User: Which surface of the target does this 84-residue minibinder cover?
Target, TsaB from Actinocatenispora: MLVLGVDTATAAVTAVFAEVTDDGVRELATEVTVAGQAHGERLAPAIETVLTATGHAPADLSAVVAGTGPGPFTGLRVGLVTATALGQTLAIPTYDVCTLDALGAVAGPGRVLVATDARRKEIYWASYLDGVRQTEPAVAKPAEVAAGLAVDRAVGDGAAKYAEVLGVPVADEPRYPVGTALVALAADRIRAGAPTETLVPRYLRRPDVTPAAAPKPVSTR
Starting binder: MRVFEISEIRIGGDAVVKIFRDEDGNIYIKIMDKNNVAYVRVNPEDGSLTMRVPEDVDDELREIILTIFRLFKILLKERRRRRR

Reply: It covers a mostly helical face of TsaB, a subunit of a tRNA-modifying complex. The binder's strands and helix lie against target residues 74–89, and the helix also reaches the stretch from Gly40 to Pro58. All structures and changes in binding here come from computation, not measurement.

User: What happens if the binder takes p.Ile64Val, p.Ile68Thr and p.Glu78Pro?

Reply: Predicted binding is reduced. In the binder's helix, Val64 loses target Val78, Thr68 only grazes target Val81, and Pro78 leaves target Pro58. The pose shifts. Lost packing and a helix-disrupting proline could both contribute. The starting design remains the template, the best so far.

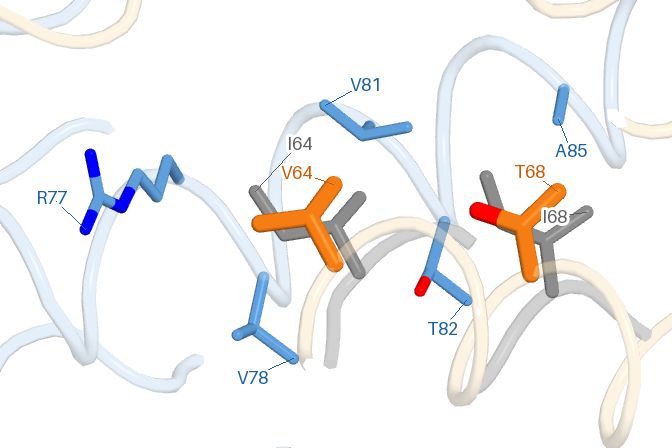
Binder edits p.Ile64Val and p.Ile68Thr near target Val78 and Val81, with old side chains gray, new ones orange and target residues blue. These views use one predicted model apiece and draw its polar contacts as dashes; the text counts only contacts that most of the models share.

User: And p.Ile74Phe?

Reply: The modelled interaction gets stronger. Ile74, on the helix, packs only against target Glu48, whereas Phe74 also reaches Leu51, Thr52 and Pro58. The ring probably covers a largely nonpolar patch that isoleucine cannot span. This becomes the template.

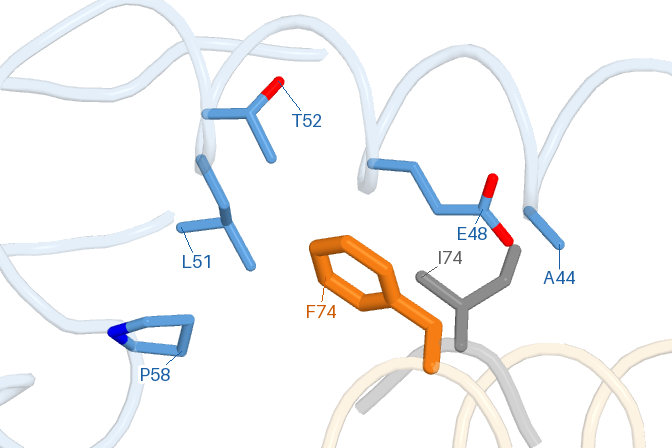
p.Ile74Phe with target Glu48, Leu51, Thr52 and Pro58.

User: What about p.Gly12Trp with p.Arg79Met?

Reply: Predicted binding is essentially unchanged. Where glycine skims target Phe73, Trp12 packs against Phe73, Arg77 and Pro207, while Met79 brushes target Leu90. Binder Ile11 loses its backbone hydrogen bond to target Arg77, perhaps offsetting the gain. Neither edit is kept.

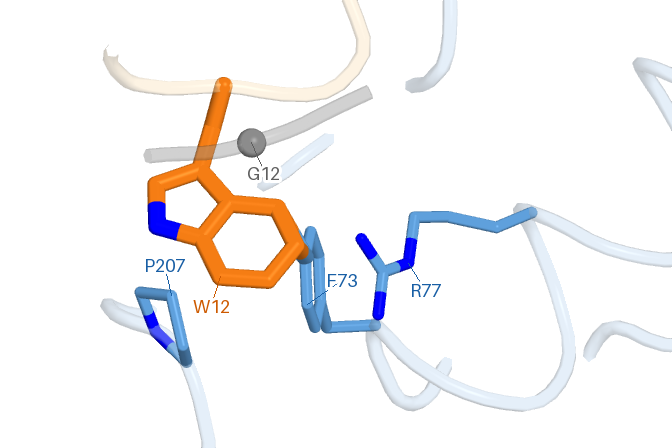
p.Gly12Trp with target Phe73, Arg77 and Pro207.

User: How does p.Ile64Lys fare?

Reply: It scores far below the template in the predictions and is dropped. Ile64 rests on target Arg77, Val78 and Val81; with lysine, no reliable pose emerges. Burying a positive charge between valines and beside an arginine is probably costly.

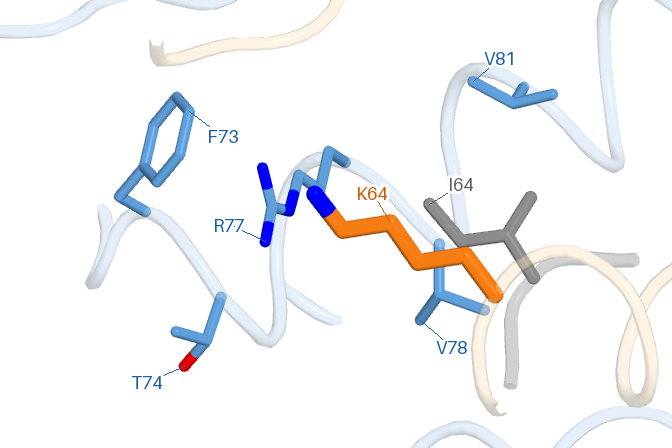
p.Ile64Lys, laid onto the earlier pose, with target Arg77, Val78 and Val81.

User: What does p.Ile9Trp do?

Reply: Predicted binding holds steady, so the template stays. This first-strand position trades target Thr84 for Leu80 and Val81, while binder Ile6 loses target Gln88. The ring seems to rearrange the packing without improving it.

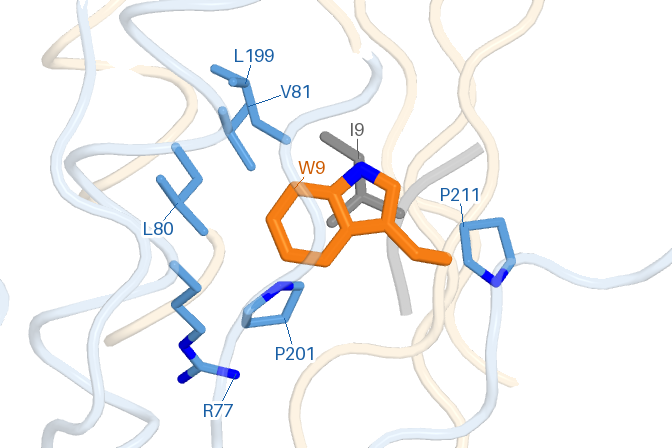
p.Ile9Trp near target Leu80 and Val81, with the old binder laid onto the new pose.

User: Suppose we combine p.Ile29Leu, p.Ile64Val and p.Phe74Leu?

Reply: The modelled interaction gets much weaker. Leu29 leaves target Ala85, Val64 retains only target Val81, and Leu74 gives up target Leu51 and Thr52. The pose shifts too. Packing thins at three sites, so no single edit can be blamed, and none is kept.

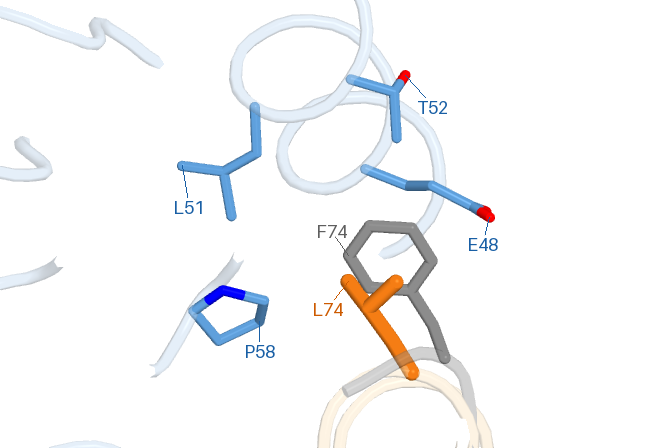
p.Phe74Leu with target Glu48, Leu51, Thr52 and Pro58.

User: And p.Gly12Ser with p.Glu60Asp?

Reply: The variant scores level with the template in the predictions, which leaves the template in place. Ser12 makes no lasting contact. The shorter Asp60 loses target Thr74 but forms a salt bridge with Arg77, suggesting either acid suits this spot.

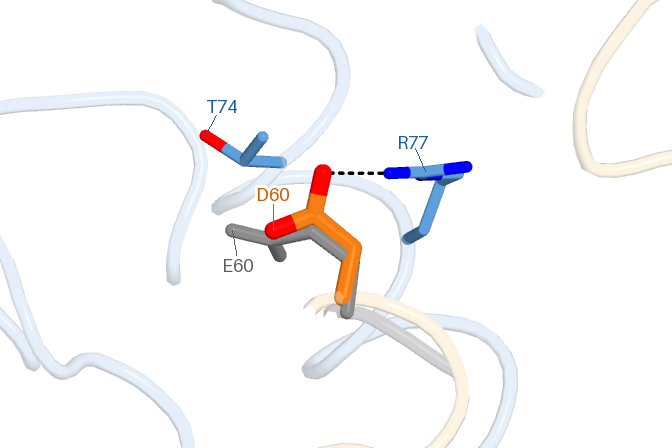
p.Glu60Asp with target Thr74 and Arg77.

User: What comes of p.Arg10Glu and p.Glu63Asn?

Reply: Predicted binding stays about the same, and neither is adopted. Position 10 only grazes target Pro201 with either charge. Asn63 removes a negative charge close to target Glu41, but makes little contact itself, and binder Leu71 exchanges target Leu86 for Ala44.

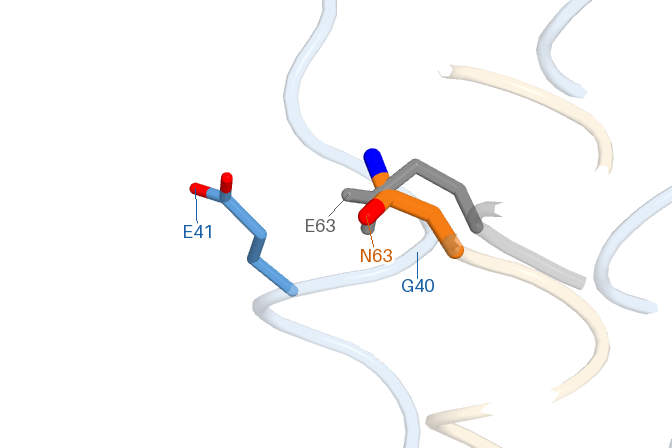
p.Glu63Asn with target Gly40 and Glu41.

User: How about p.Ile6Val with p.Ile27Val?

Reply: Predicted binding is improved, making this the template. Val6 still packs against target Gln88, Val27 eases away from target Thr89, and binder Ile19 gains target Ala85. Smaller side chains may let the sheet settle, though the contacts offer no clear explanation.

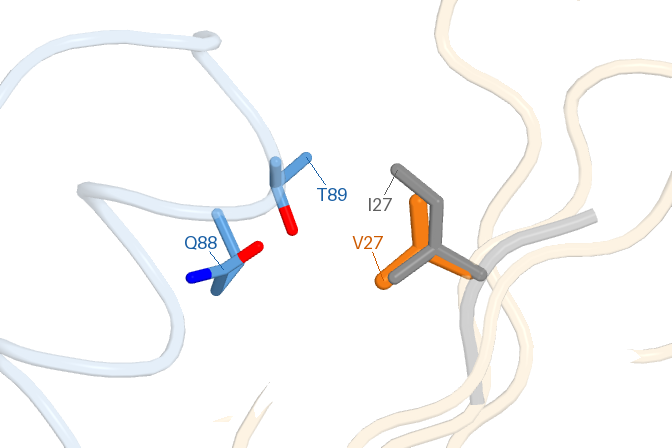
p.Ile27Val with target Gln88 and Thr89.

User: What about p.Ile64Leu?

Reply: The modelled interaction is about as strong as before. Leu64 keeps target Val81 but loses Arg77 and Val78, while binder Pro44 gains target Thr89. A similarly sized hydrophobic residue appears tolerable here. The template retains isoleucine.

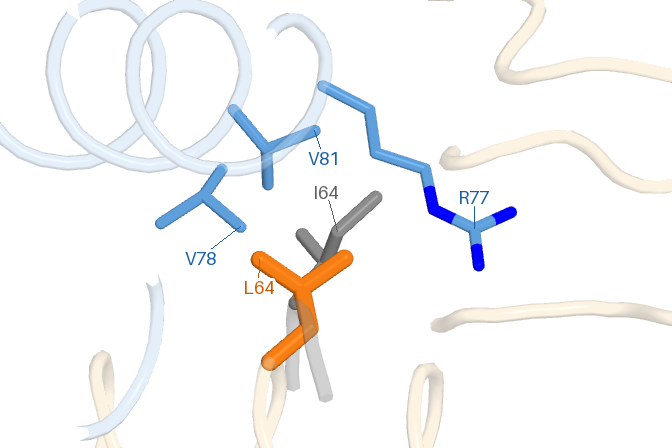
p.Ile64Leu with target Arg77, Val78 and Val81.

User: And p.Ile11Leu, p.Arg21Ala and p.Leu71Phe together?

Reply: Predicted binding is sharply reduced, so the set is discarded. Leu11 moves its backbone hydrogen bond from target Arg77 to Tyr203. Ala21 loses arginine's hydrogen bond to the target's Gln88 backbone. Phe71 keeps target Ile47 and Leu86, but neighbouring binder Phe72 loses Leu86. The missing bond or crowding by the ring might be responsible.

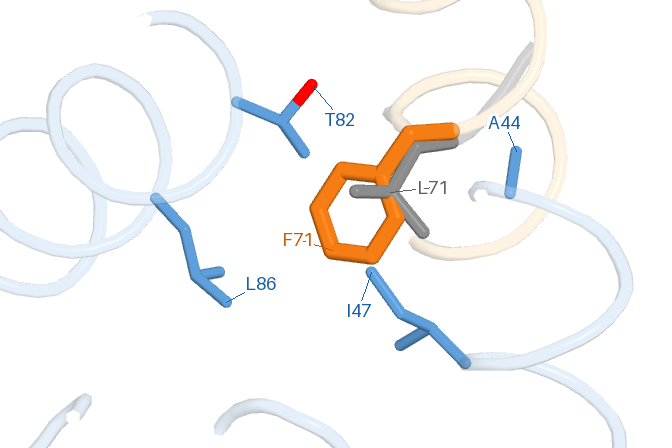
p.Leu71Phe with target Ile47 and Leu86.

User: What does p.Arg10Phe do?

Reply: It scores below the template in the predictions and is left out. Like arginine, the ring only skims target Pro201 and Tyr203, though it also brushes Pro215. Binder Val6 and Phe72 lose target Gln88 and Leu86, respectively. The ring seems to find no pocket, but those distant losses are unexplained.

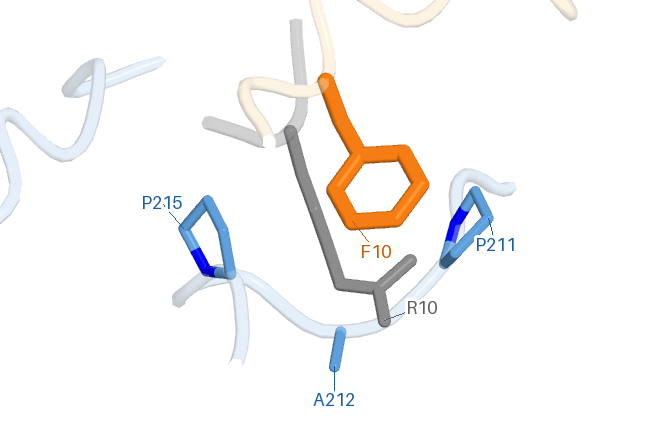
p.Arg10Phe with target Pro211, Ala212 and Pro215.

User: What happens with p.Met1Ser, p.Phe4Arg and p.Ile11Leu?

Reply: The modelled interaction gets stronger, and all three enter the template. Positions 1 and 4 make no stable target contact before or after. Leu11 keeps its packing and backbone hydrogen bond with target Arg77 and adds a backbone bond to Tyr203. That may help, but p.Ile11Leu also appears in a much poorer variant, so it cannot take sole credit.

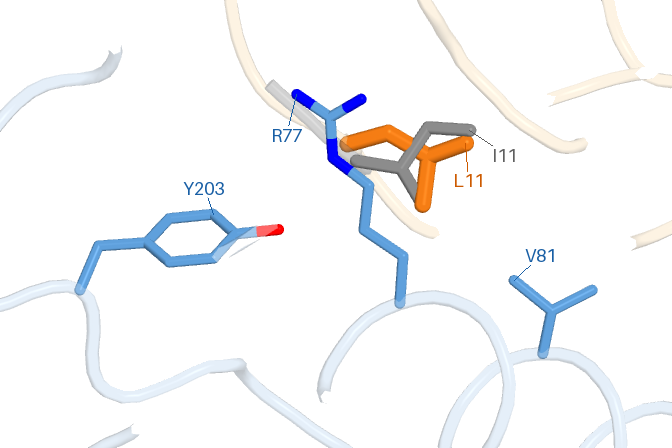
p.Ile11Leu with target Arg77, Val81 and Tyr203.

User: And p.Ile9Trp, p.Phe20Tyr and p.Ile64Leu?

Reply: Predicted binding is reduced; the template stands. Trp9 adds target Pro201, position 20 stays off the interface, and Leu64 loses target Arg77. Binder Val6 and Ser7 both leave target Gln88. The edits at 9 and 64 are each neutral alone on earlier templates, so tolerated edits may not combine safely, although Tyr20 could also matter.

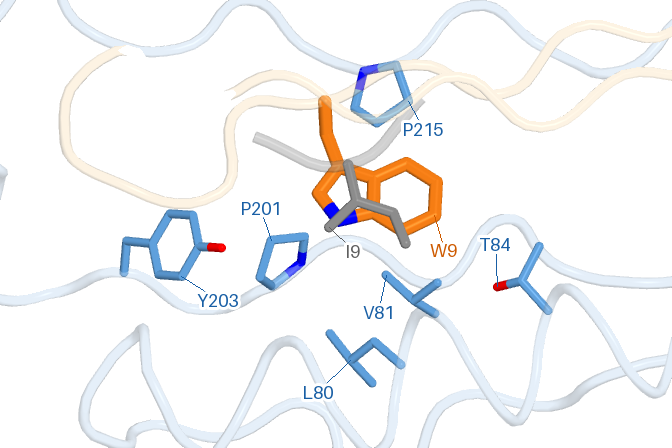
p.Ile9Trp near target Val81, Thr84 and Pro201, with the old binder laid onto the new pose.

User: How do p.Ser7Ala, p.Leu66Glu and p.Arg79Leu fare?

Reply: Predicted binding barely moves, and none is carried forward. Ala7 touches target Gln88 more lightly than serine, position 66 remains out of contact, and Leu79 picks up target Ala59. These small changes may cancel or simply matter little.

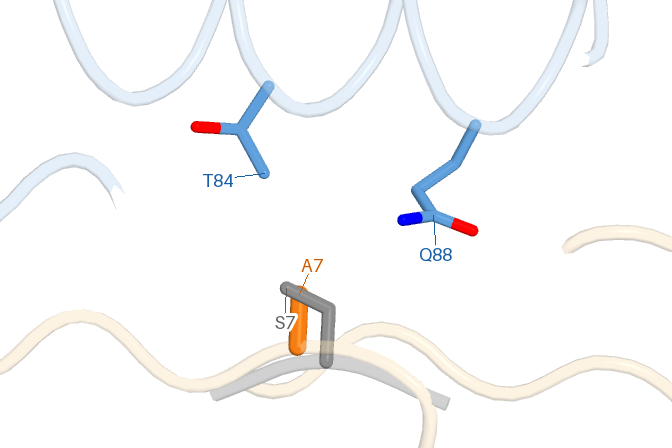
p.Ser7Ala with target Thr84 and Gln88.

User: What about p.Ile9Pro, p.Val27Thr and p.Glu60Ser?

Reply: The modelled interaction gets far weaker, so the template is retained. Pro9 loses target Val81 and Thr84, Thr27 loses a faint contact with target Thr89, and Ser60 replaces the salt bridge to target Arg77 with a hydrogen bond. The pose shifts. Proline may distort the strand, but its effect is not isolated.

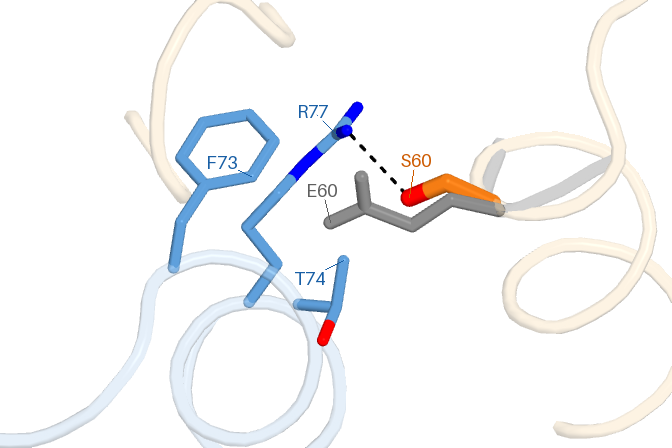
p.Glu60Ser with target Phe73, Thr74 and Arg77.

User: And p.Leu11Glu with p.Phe74Tyr?

Reply: Predicted binding is reduced, and both are dropped. Glu11 packs against target Phe73 but loses the backbone bonds to Arg77 and Tyr203. Tyr74 loses target Leu51. Either increase in polarity could disturb the fit.

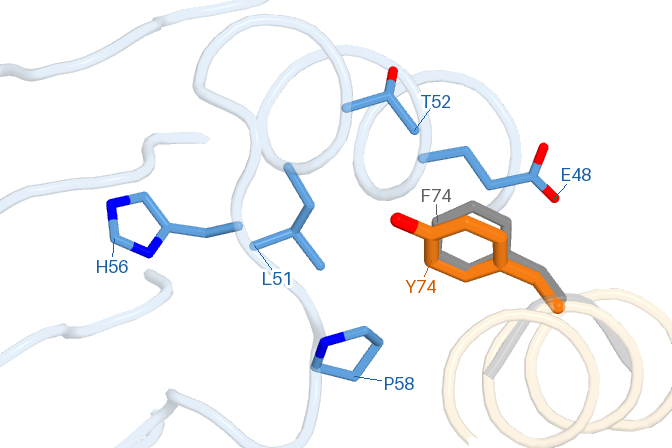
p.Phe74Tyr with target Glu48, Leu51, Thr52 and Pro58.

User: Which design comes out best?

Reply: The template carrying p.Met1Ser, p.Phe4Arg, p.Ile6Val, p.Ile11Leu, p.Ile27Val and p.Ile74Phe. Its predicted binding is greatly improved over the start, with a confidently modelled interface.
Final binder: SRVREVSEIRLGGDAVVKIFRDEDGNVYIKIMDKNNVAYVRVNPEDGSLTMRVPEDVDDELREIILTIFRLFKFLLKERRRRRR

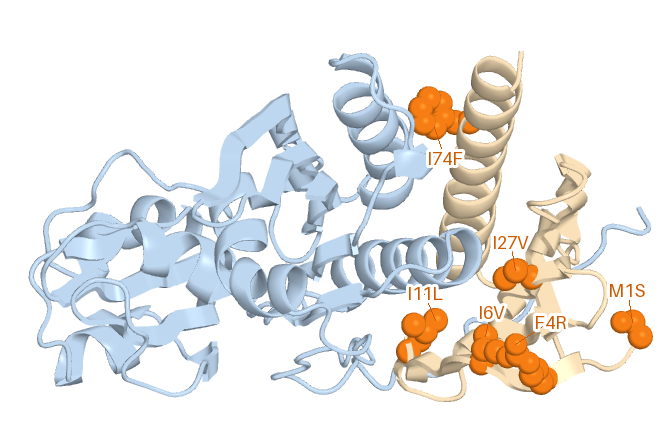
The final complex, with the target pale blue, the binder pale orange and side chains that differ from the start as orange spheres.

User: What does this target want from a binder?

Reply: The predictions favor a hydrophobic core with polar contacts around it. Binder Ile9, Val17, Ile19, Ile29, Ile64 and Ile68 cover the target helix around Val81 and Ala85, while Leu71 and Phe72 meet target Leu86. Position 64 suits isoleucine or a similar nonpolar residue. Phenylalanine at 74, against target Leu51, Thr52 and Pro58, is the one gain traced to a single edit, and the valines at 6 and 27 help as a pair.

Around that core, the favored design has an acid at 60 for target Arg77, backbone hydrogen bonds from Leu11 to target Arg77 and Tyr203, and binder Arg21 and Arg70 reaching the target's Gln88 backbone and Glu48, respectively.

The predictions argue against lysine at 64 and phenylalanine at 10. With less certainty, since those edits come in groups, they also disfavor prolines within strands or helices, smaller or more polar residues at 64, 68 and 74, and glutamate at 11.